Mutating a minibinder against kinesin light chain

The target is kinesin light chain from Rotaria, possibly a single domain of it: MNDKPIRIKDSARPLTNIGLIYHRKGQYDRALELYLKSIEIFEIYYGKEHITTTKTLTNIGNIYTETREYQRALQYYENIRRIQQQYLPSDHLATAMTLNNIAVVYKKLNEIHRALEYYQRSLDMKQRILPPDHNDIRVTMMNIADINTEINRLYYPLLCCKVSAVKSTILKNREPRCKFIYYSEILGHVSI

The starting design is a 64-residue minibinder: MPKPLTDEELEALLKAYEKAMKEGDEEKAVKILYEIDYRFANSSGLSGMFSKDDKKEFERYMKQ

Backbone model:
């Protein structure tokens, strides 16, 4: 076995790790500088858009999410997805985590239906590769449940306002527990 | 057991890294970065930040 001399390519991993130190301190400009240097070194030795860069690219995307540069964050995560598709099996935990990060950004953009789509894709992938009682599955299910509750609250008050106006003309109501069922029937008759 | 880095020590080590890079001393530059890694990977409150592979690679380079 050949001895492995210390070479500049060996600095890429520690540069990412040091960048993460600054990232957790909230020193984003310093973290970005170190992350970008790490990627440059990885790409010189392994080629452009290589799987070795995806951890560091994820950390950069996370900075842009944390600094509310959401479109830039999405560009990084989509680039990561493309690299993962090239190098990894179609079902892989790293890909599921990238889909989750995309969903978080769409939720922060208030694009709730897109967020749900990406969380669901992440969940489906995790369910194919993880035991059914795995904590990552439970957390993703909770995120989906929270989004579905938010969708119902955004849509349901508008429906409630319209149902309440129709109900006060026709019937008095007591409880809104069955609003979805009654709204669809009432609006089907009224909106036609 | 190594002491956790202070913010001042971290900045001083990174300045030494940058100086070594300017001087073309790649071996020194890489060793400085791995020393920073080692002290963070082995300090309390930062455990689990680095993988087993990172620790193994670090130990290998520190023996050179």
């Amino acid at each position: 076995m050949n001895d492995k001399p210390i070479r500049i390519k060996d600095s890429a991993r520690p540069l990412t790790n040091i960048g993460l130190i600054y990232h957790r301190k909230g020193q984003y400009d310093r973290a970005l500088e170190l992350y970008l240097k790490s990627i440059e070194i990885f790409e010189i030795y392994y080629g452009k858009e290589h799987i070795t860069t995806t951890k560091t690219l994820t950390n950069i995307g996370n900075i842009y999410t944390e600094t509310r540069e959401y479109q830039r964050a999405l560009q990084y995560y989509e680039n990561i997805r493309r690299i993962q598709q090239q190098y990894l099996p179609s079902d892989h935990l790293a890909t599921a985590m990238t889909l989750n990060n995309i969903a978080v950004v769409y939720k922060k953009l208030n694009e709730i239906h897109r967020a749900l789509e990406y969380y669901q894709r992440s969940l489906d992938m995790k369910q194919r590769i993880l035991p059914p009682d795995h904590n990552d599955i439970r957390v993703t299910m909770m995120n989906i449940a929270d989004i579905n509750t938010e969708i119902n609250r955004l849509y349901y008050p508008l429906l409630c306002c319209k149902v309440s106006a129709v109900k006060s003309t026709i019937l008095k109501n007591r409880e809104p527990r069955c609003k979805f069922i009654y709204y669809s029937e009432i609006l089907g008759h009224v909106s036609i | 057991m190594p002491k956790p880095l202070t913010d001042e020590e971290l900045e001083a080590l990174l300045k030494a890294y940058e100086k070594a890079m300017k001087e073309g001393d790649e071996e020194k530059a890489v060793k400085i970065l791995y020393e920073i890694d080692y002290r963070f990977a082995n300090s309390s409150g930062l455990s689990g930040m680095f993988s087993k592979d990172d620790k193994k690679e670090f130990e290998r380079y520190m023996k050179q």

The site is mostly helical. Target Pro14, Leu15, Ile18, Leu20, Ile21 and Tyr22 offer nonpolar surface, with polar Asn17 among them and positively charged Arg13, Arg24 and Lys25 nearby. The binder meets it with three helices and a loop. All structures and binding outcomes here come from computation, not experiment. Each mutant is built on, and compared with, the best design so far, called the incumbent.

The first mutant is Y17F+D37G. Binder Tyr17, in helix 1, grazes target Leu15 and Lys37, while binder Asp37, in helix 2, rests on target Pro14 and hydrogen-bonds to target Asn17. The pair is predicted to be harmful. No reliable binding mode emerges, so blaming the loss of the aspartate's hydrogen bond is only a guess.

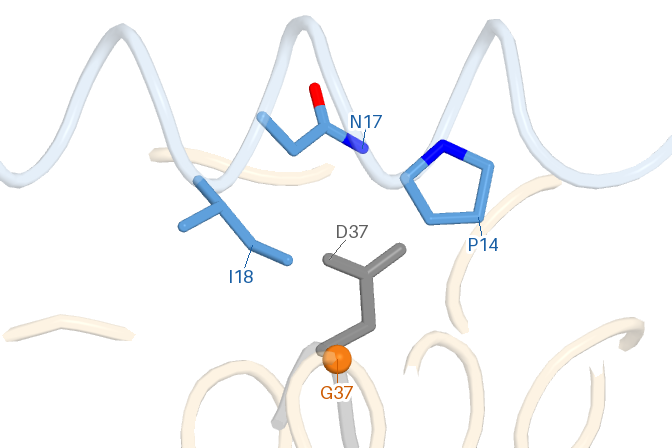
D37G beside target Pro14, Asn17 and Ile18, with the old side chain gray, the new orange and target residues blue. Here and below, any dashes link polar atoms that lie close in one sampled model; some don't hold up in repeat predictions, and the text doesn't count them.

M49L changes a binder loop methionine that lies against target Leu20 and Ile21. It is predicted to be harmless, and the incumbent stays. Leucine keeps only the Leu20 contact, suggesting some latitude in nonpolar shape here.

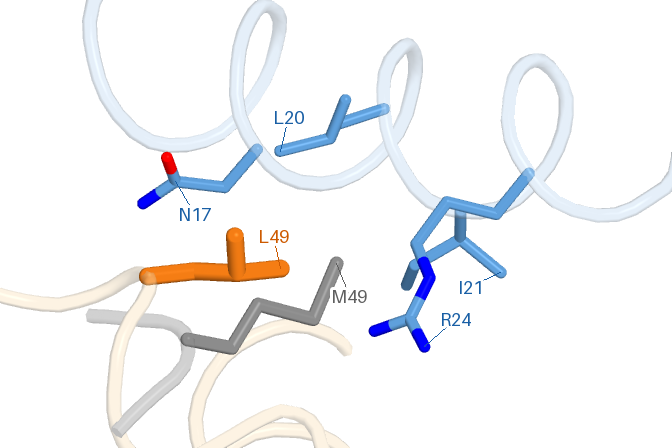
M49L with target Asn17, Leu20, Ile21 and Arg24.

D37N+M49L repeats that swap and puts an amide in place of the binder carboxylate facing target Pro14 and Asn17. Predicted affinity is far higher, and this mutant becomes the incumbent. Binder Asn37 keeps both contacts and adds a hydrogen bond to the backbone of target Pro14, while binder Leu49 touches target Leu20 and Arg24. Since M49L alone was neutral, D37N probably drives the gain: an amide can donate a hydrogen bond to a backbone carbonyl, which a carboxylate cannot.

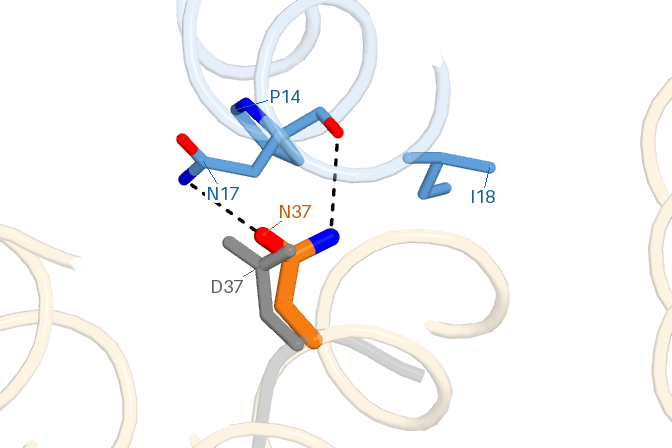
D37N with target Pro14, Asn17 and Ile18.

L33T+F50N makes two binder residues more polar. Leu33, in helix 2, nestles among target Ser11, Pro14, Leu15 and Ile18, and the loop's Phe50 leans on target Asn17. The combination is predicted to be damaging. Threonine loses target Pro14 and asparagine finds no lasting partner, so reduced packing at either position could be responsible.

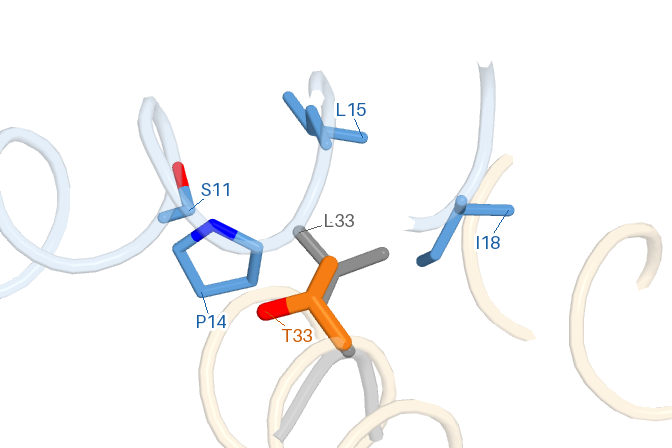
L33T with target Ser11, Pro14, Leu15 and Ile18.

L33F+N37Q enlarges that same leucine and lengthens the binder amide bonded to target Pro14 and Asn17. Predicted affinity is far lower. There is no dependable complex to inspect, though crowding by either larger side chain is plausible.

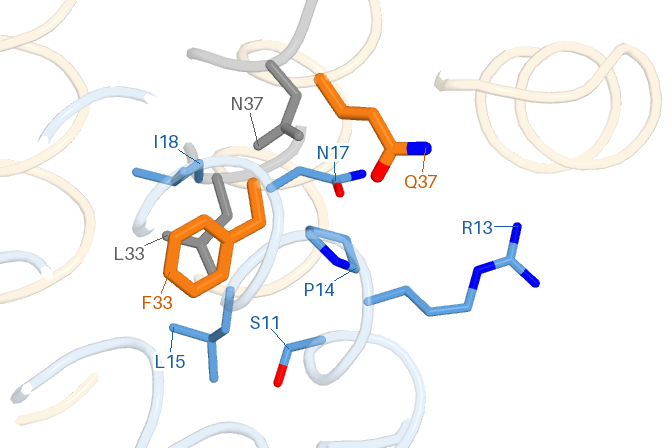
L33F+N37Q with target Ser11, Arg13, Pro14, Leu15, Asn17 and Ile18.

V30L extends a helix 2 valine that touches target Ile8. The mutation is predicted to be tolerated, but is not kept. Leucine meets target Arg7, Asp10 and Ser11 instead, apparently an even trade.

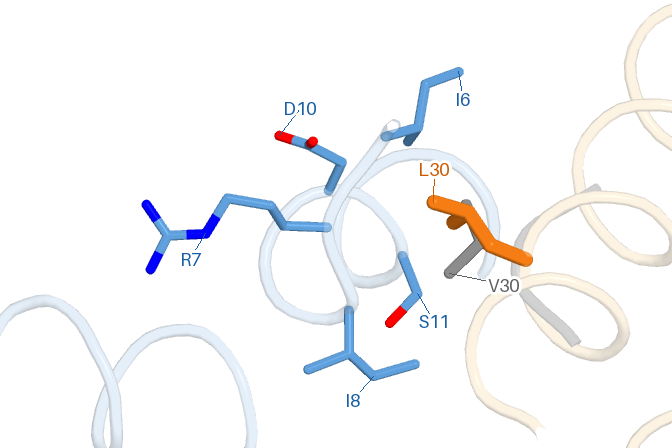
V30L with target Ile6, Arg7, Ile8, Asp10 and Ser11.

In G48D+F58Y, the binder's loop glycine has no stable target contact, and its helix 3 phenylalanine only brushes target Asn17. The pair is predicted to be helpful and is carried forward. Binder Asp48 forms a salt bridge with target Arg24, and binder Tyr58 hydrogen-bonds to target Asn17. Both give a polar target group a complementary partner, and either or both may explain the gain.

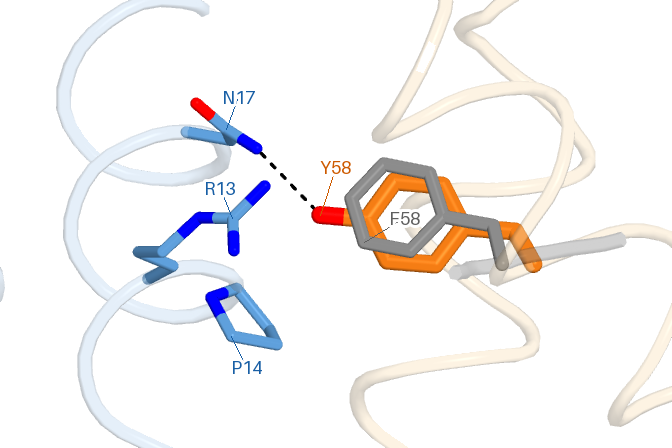
F58Y with target Arg13, Pro14 and Asn17.

N37S+D48G shortens the binder residue bonded to target Pro14 and Asn17 and removes the aspartate paired with target Arg24. Predicted affinity is lower. Serine makes only glancing contact, probably being too short for the amide's bonds, and the salt bridge is gone. The two costs cannot be separated.

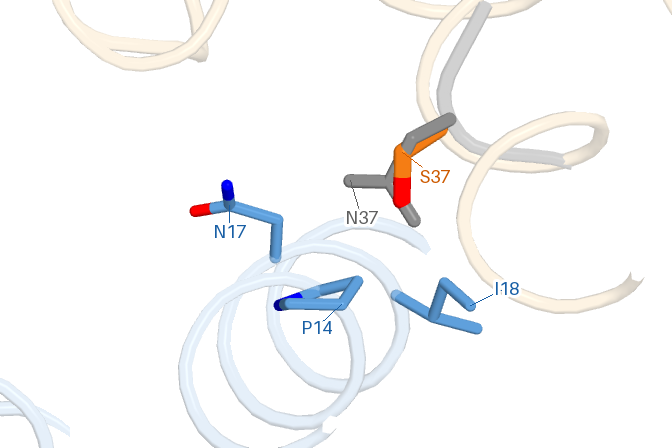
N37S with target Pro14, Asn17 and Ile18.

E11D+N37I replaces the same asparagine along with binder Glu11, in helix 1, which hydrogen-bonds to target Tyr22 and pairs with target Arg30. This is predicted to be harmful. The shorter aspartate scarcely reaches either partner. Isoleucine fits against target Pro14, Asn17 and Ile18, but its side chain cannot hydrogen-bond. Lost polar contacts at either position are the likely cause.

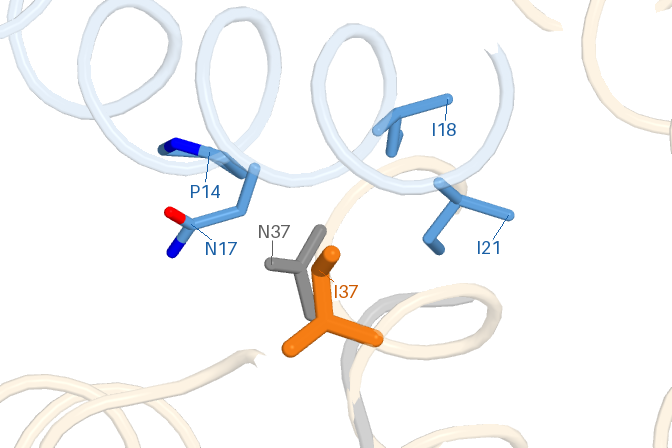
N37I with target Pro14, Asn17, Ile18 and Ile21.

L46Y alters a binder loop leucine resting against target Arg24. It is predicted to be advantageous and joins the incumbent. Tyrosine keeps that contact and also reaches target Ile21. As a lone mutation it earns the credit, probably because its broad ring covers more nonpolar surface.

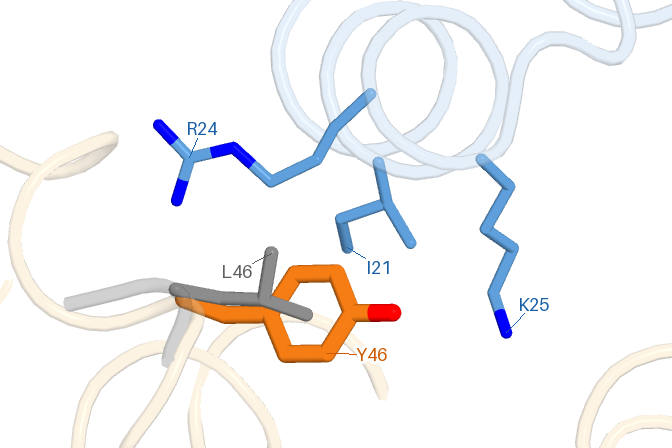
L46Y with target Ile21, Arg24 and Lys25.

E57L+Y61F changes binder helix 3, where Glu57 forms a salt bridge with target Arg13 and Tyr61 touches target Ile6. Predicted affinity is about the same, so the incumbent stands. Phenylalanine preserves the Ile6 contact, while leucine hardly meets the arginine. The bridge may be dispensable because binder Asp54 also pairs with target Arg13.

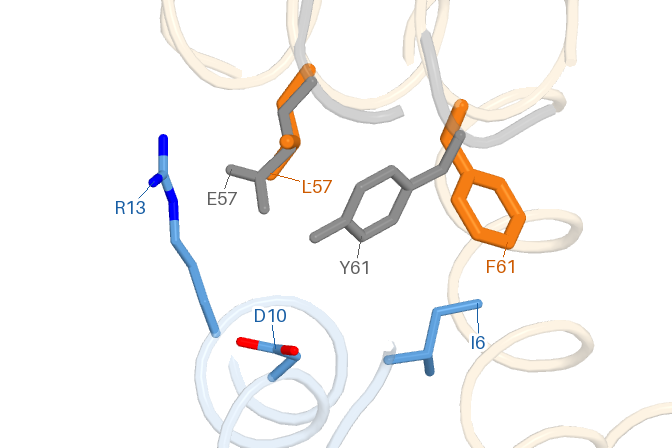
E57L+Y61F with target Ile6, Asp10 and Arg13.

F40Y+E57F replaces that bridging glutamate again and adds a hydroxyl to binder Phe40, which sits against target Ile21 from helix 2. The pair is predicted to be harmless and is not adopted. Tyrosine retains the packing, the new phenylalanine has no consistent partner, and binder Tyr58 loses its contacts with target Pro14 and Asn17. The contacts do not explain why these losses cost so little.

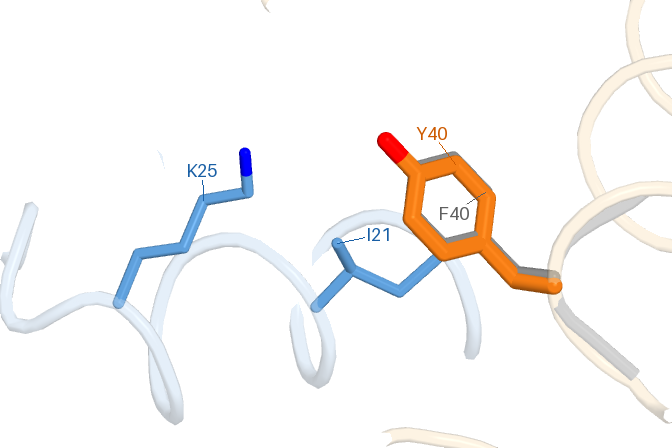
F40Y with target Ile21 and Lys25.

E18Y+E27L removes two binder charges. Glu18, in helix 1, pairs with target Lys37 but lies near the like-charged target Glu33, and Glu27, in helix 2, skims target Ile6. Predicted affinity is essentially unchanged, and neither mutation is kept. Tyrosine now lies along target Lys37 and leucine against target Ile6. Added packing and relieved repulsion may offset the lost salt bridge.

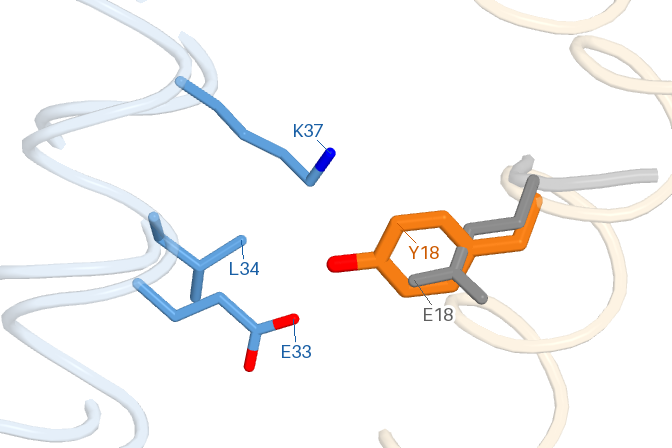
E18Y with target Glu33, Leu34 and Lys37.

D54E+E57L alters both helix 3 partners of target Arg13, of which binder Asp54 also hydrogen-bonds to target Asn17. The change is predicted to be tolerated, leaving the incumbent in place. Binder Glu54 keeps the hydrogen bond and still touches the arginine, but both salt bridges disappear, suggesting that they contribute little.

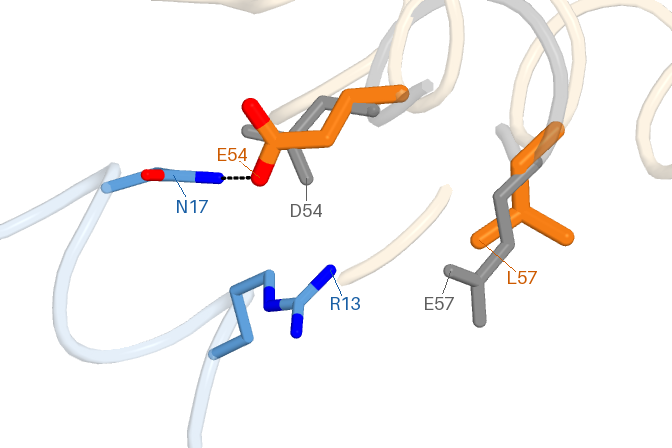
D54E+E57L with target Arg13 and Asn17.

L10W+L33N replaces two binder leucines, one in helix 1 against target Tyr22, the other now against target Ser11 and Leu15. It is predicted to be severely damaging. Tryptophan touches target Ile21 and Tyr22, while asparagine gives up both old contacts for target Ile18. A polar amide may suit this largely nonpolar patch poorly, although the bulky tryptophan could share the blame.

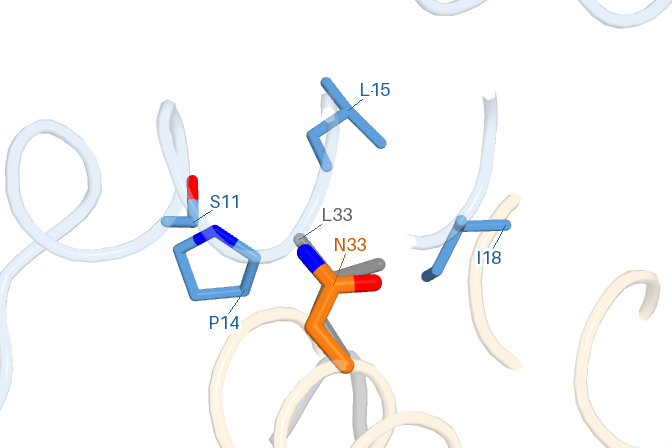
L33N with target Ser11, Pro14, Leu15 and Ile18.

N37E+Y58I changes two binder residues that each touch target Pro14 and hydrogen-bond to target Asn17. Predicted affinity holds about level, and the incumbent remains. Binder Glu37 loses the backbone bond but keeps the one to Asn17 and gains a salt bridge with target Arg13, which the isoleucine only grazes. Reaching the arginine may compensate for the losses, so negative charge at position 37 need not be a liability.

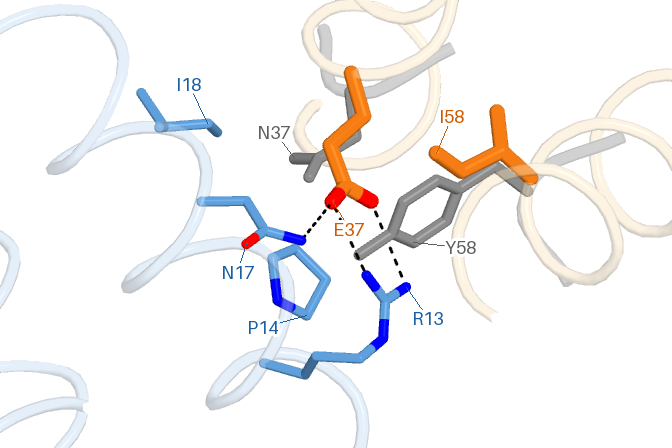
N37E+Y58I with target Arg13, Pro14, Asn17 and Ile18.

The best design overall is D37N+L46Y+G48D+M49L+F58Y, with a confidently modelled interface and far higher predicted affinity than the start: MPKPLTDEELEALLKAYEKAMKEGDEEKAVKILYEINYRFANSSGYSDLFSKDDKKEYERYMKQ

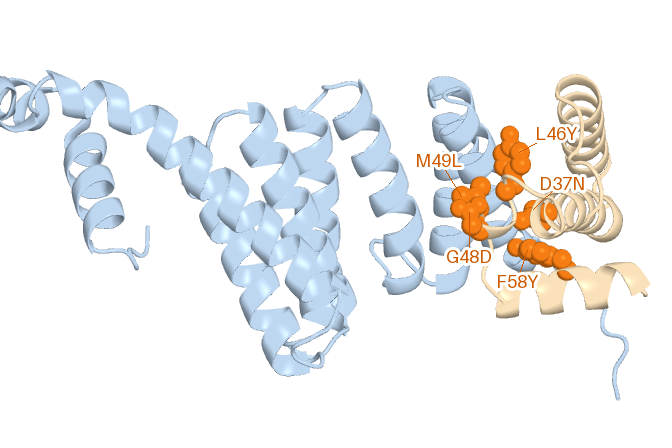
The final complex, with the target pale blue, the binder pale orange and side chains that differ from the start as orange spheres.

Against this target, the predictions favor an asparagine at binder position 37 that hydrogen-bonds to both target Asn17 and the backbone of target Pro14, with glutamate tolerated alongside Y58I. In the binder loop they favor tyrosine at 46, covering target Ile21 and Arg24. Aspartate at 48 and tyrosine at 58, facing target Arg24 and Asn17, are favored as a pair. Nonpolar binder residues at 10, 14, 33, 36, 40 and 49 cover the target's hydrophobic surface, and positions 18, 27, 30, 54, 57 and 61 accept the substitutions tried without clear gain.

The predictions argue against glycine, serine, isoleucine or glutamine at binder position 37, against polar or aromatic replacements for binder Leu33, and against shortening binder Glu11. Each of these cautions rests on double mutants, in which the partner mutation may bear some or all of the cost.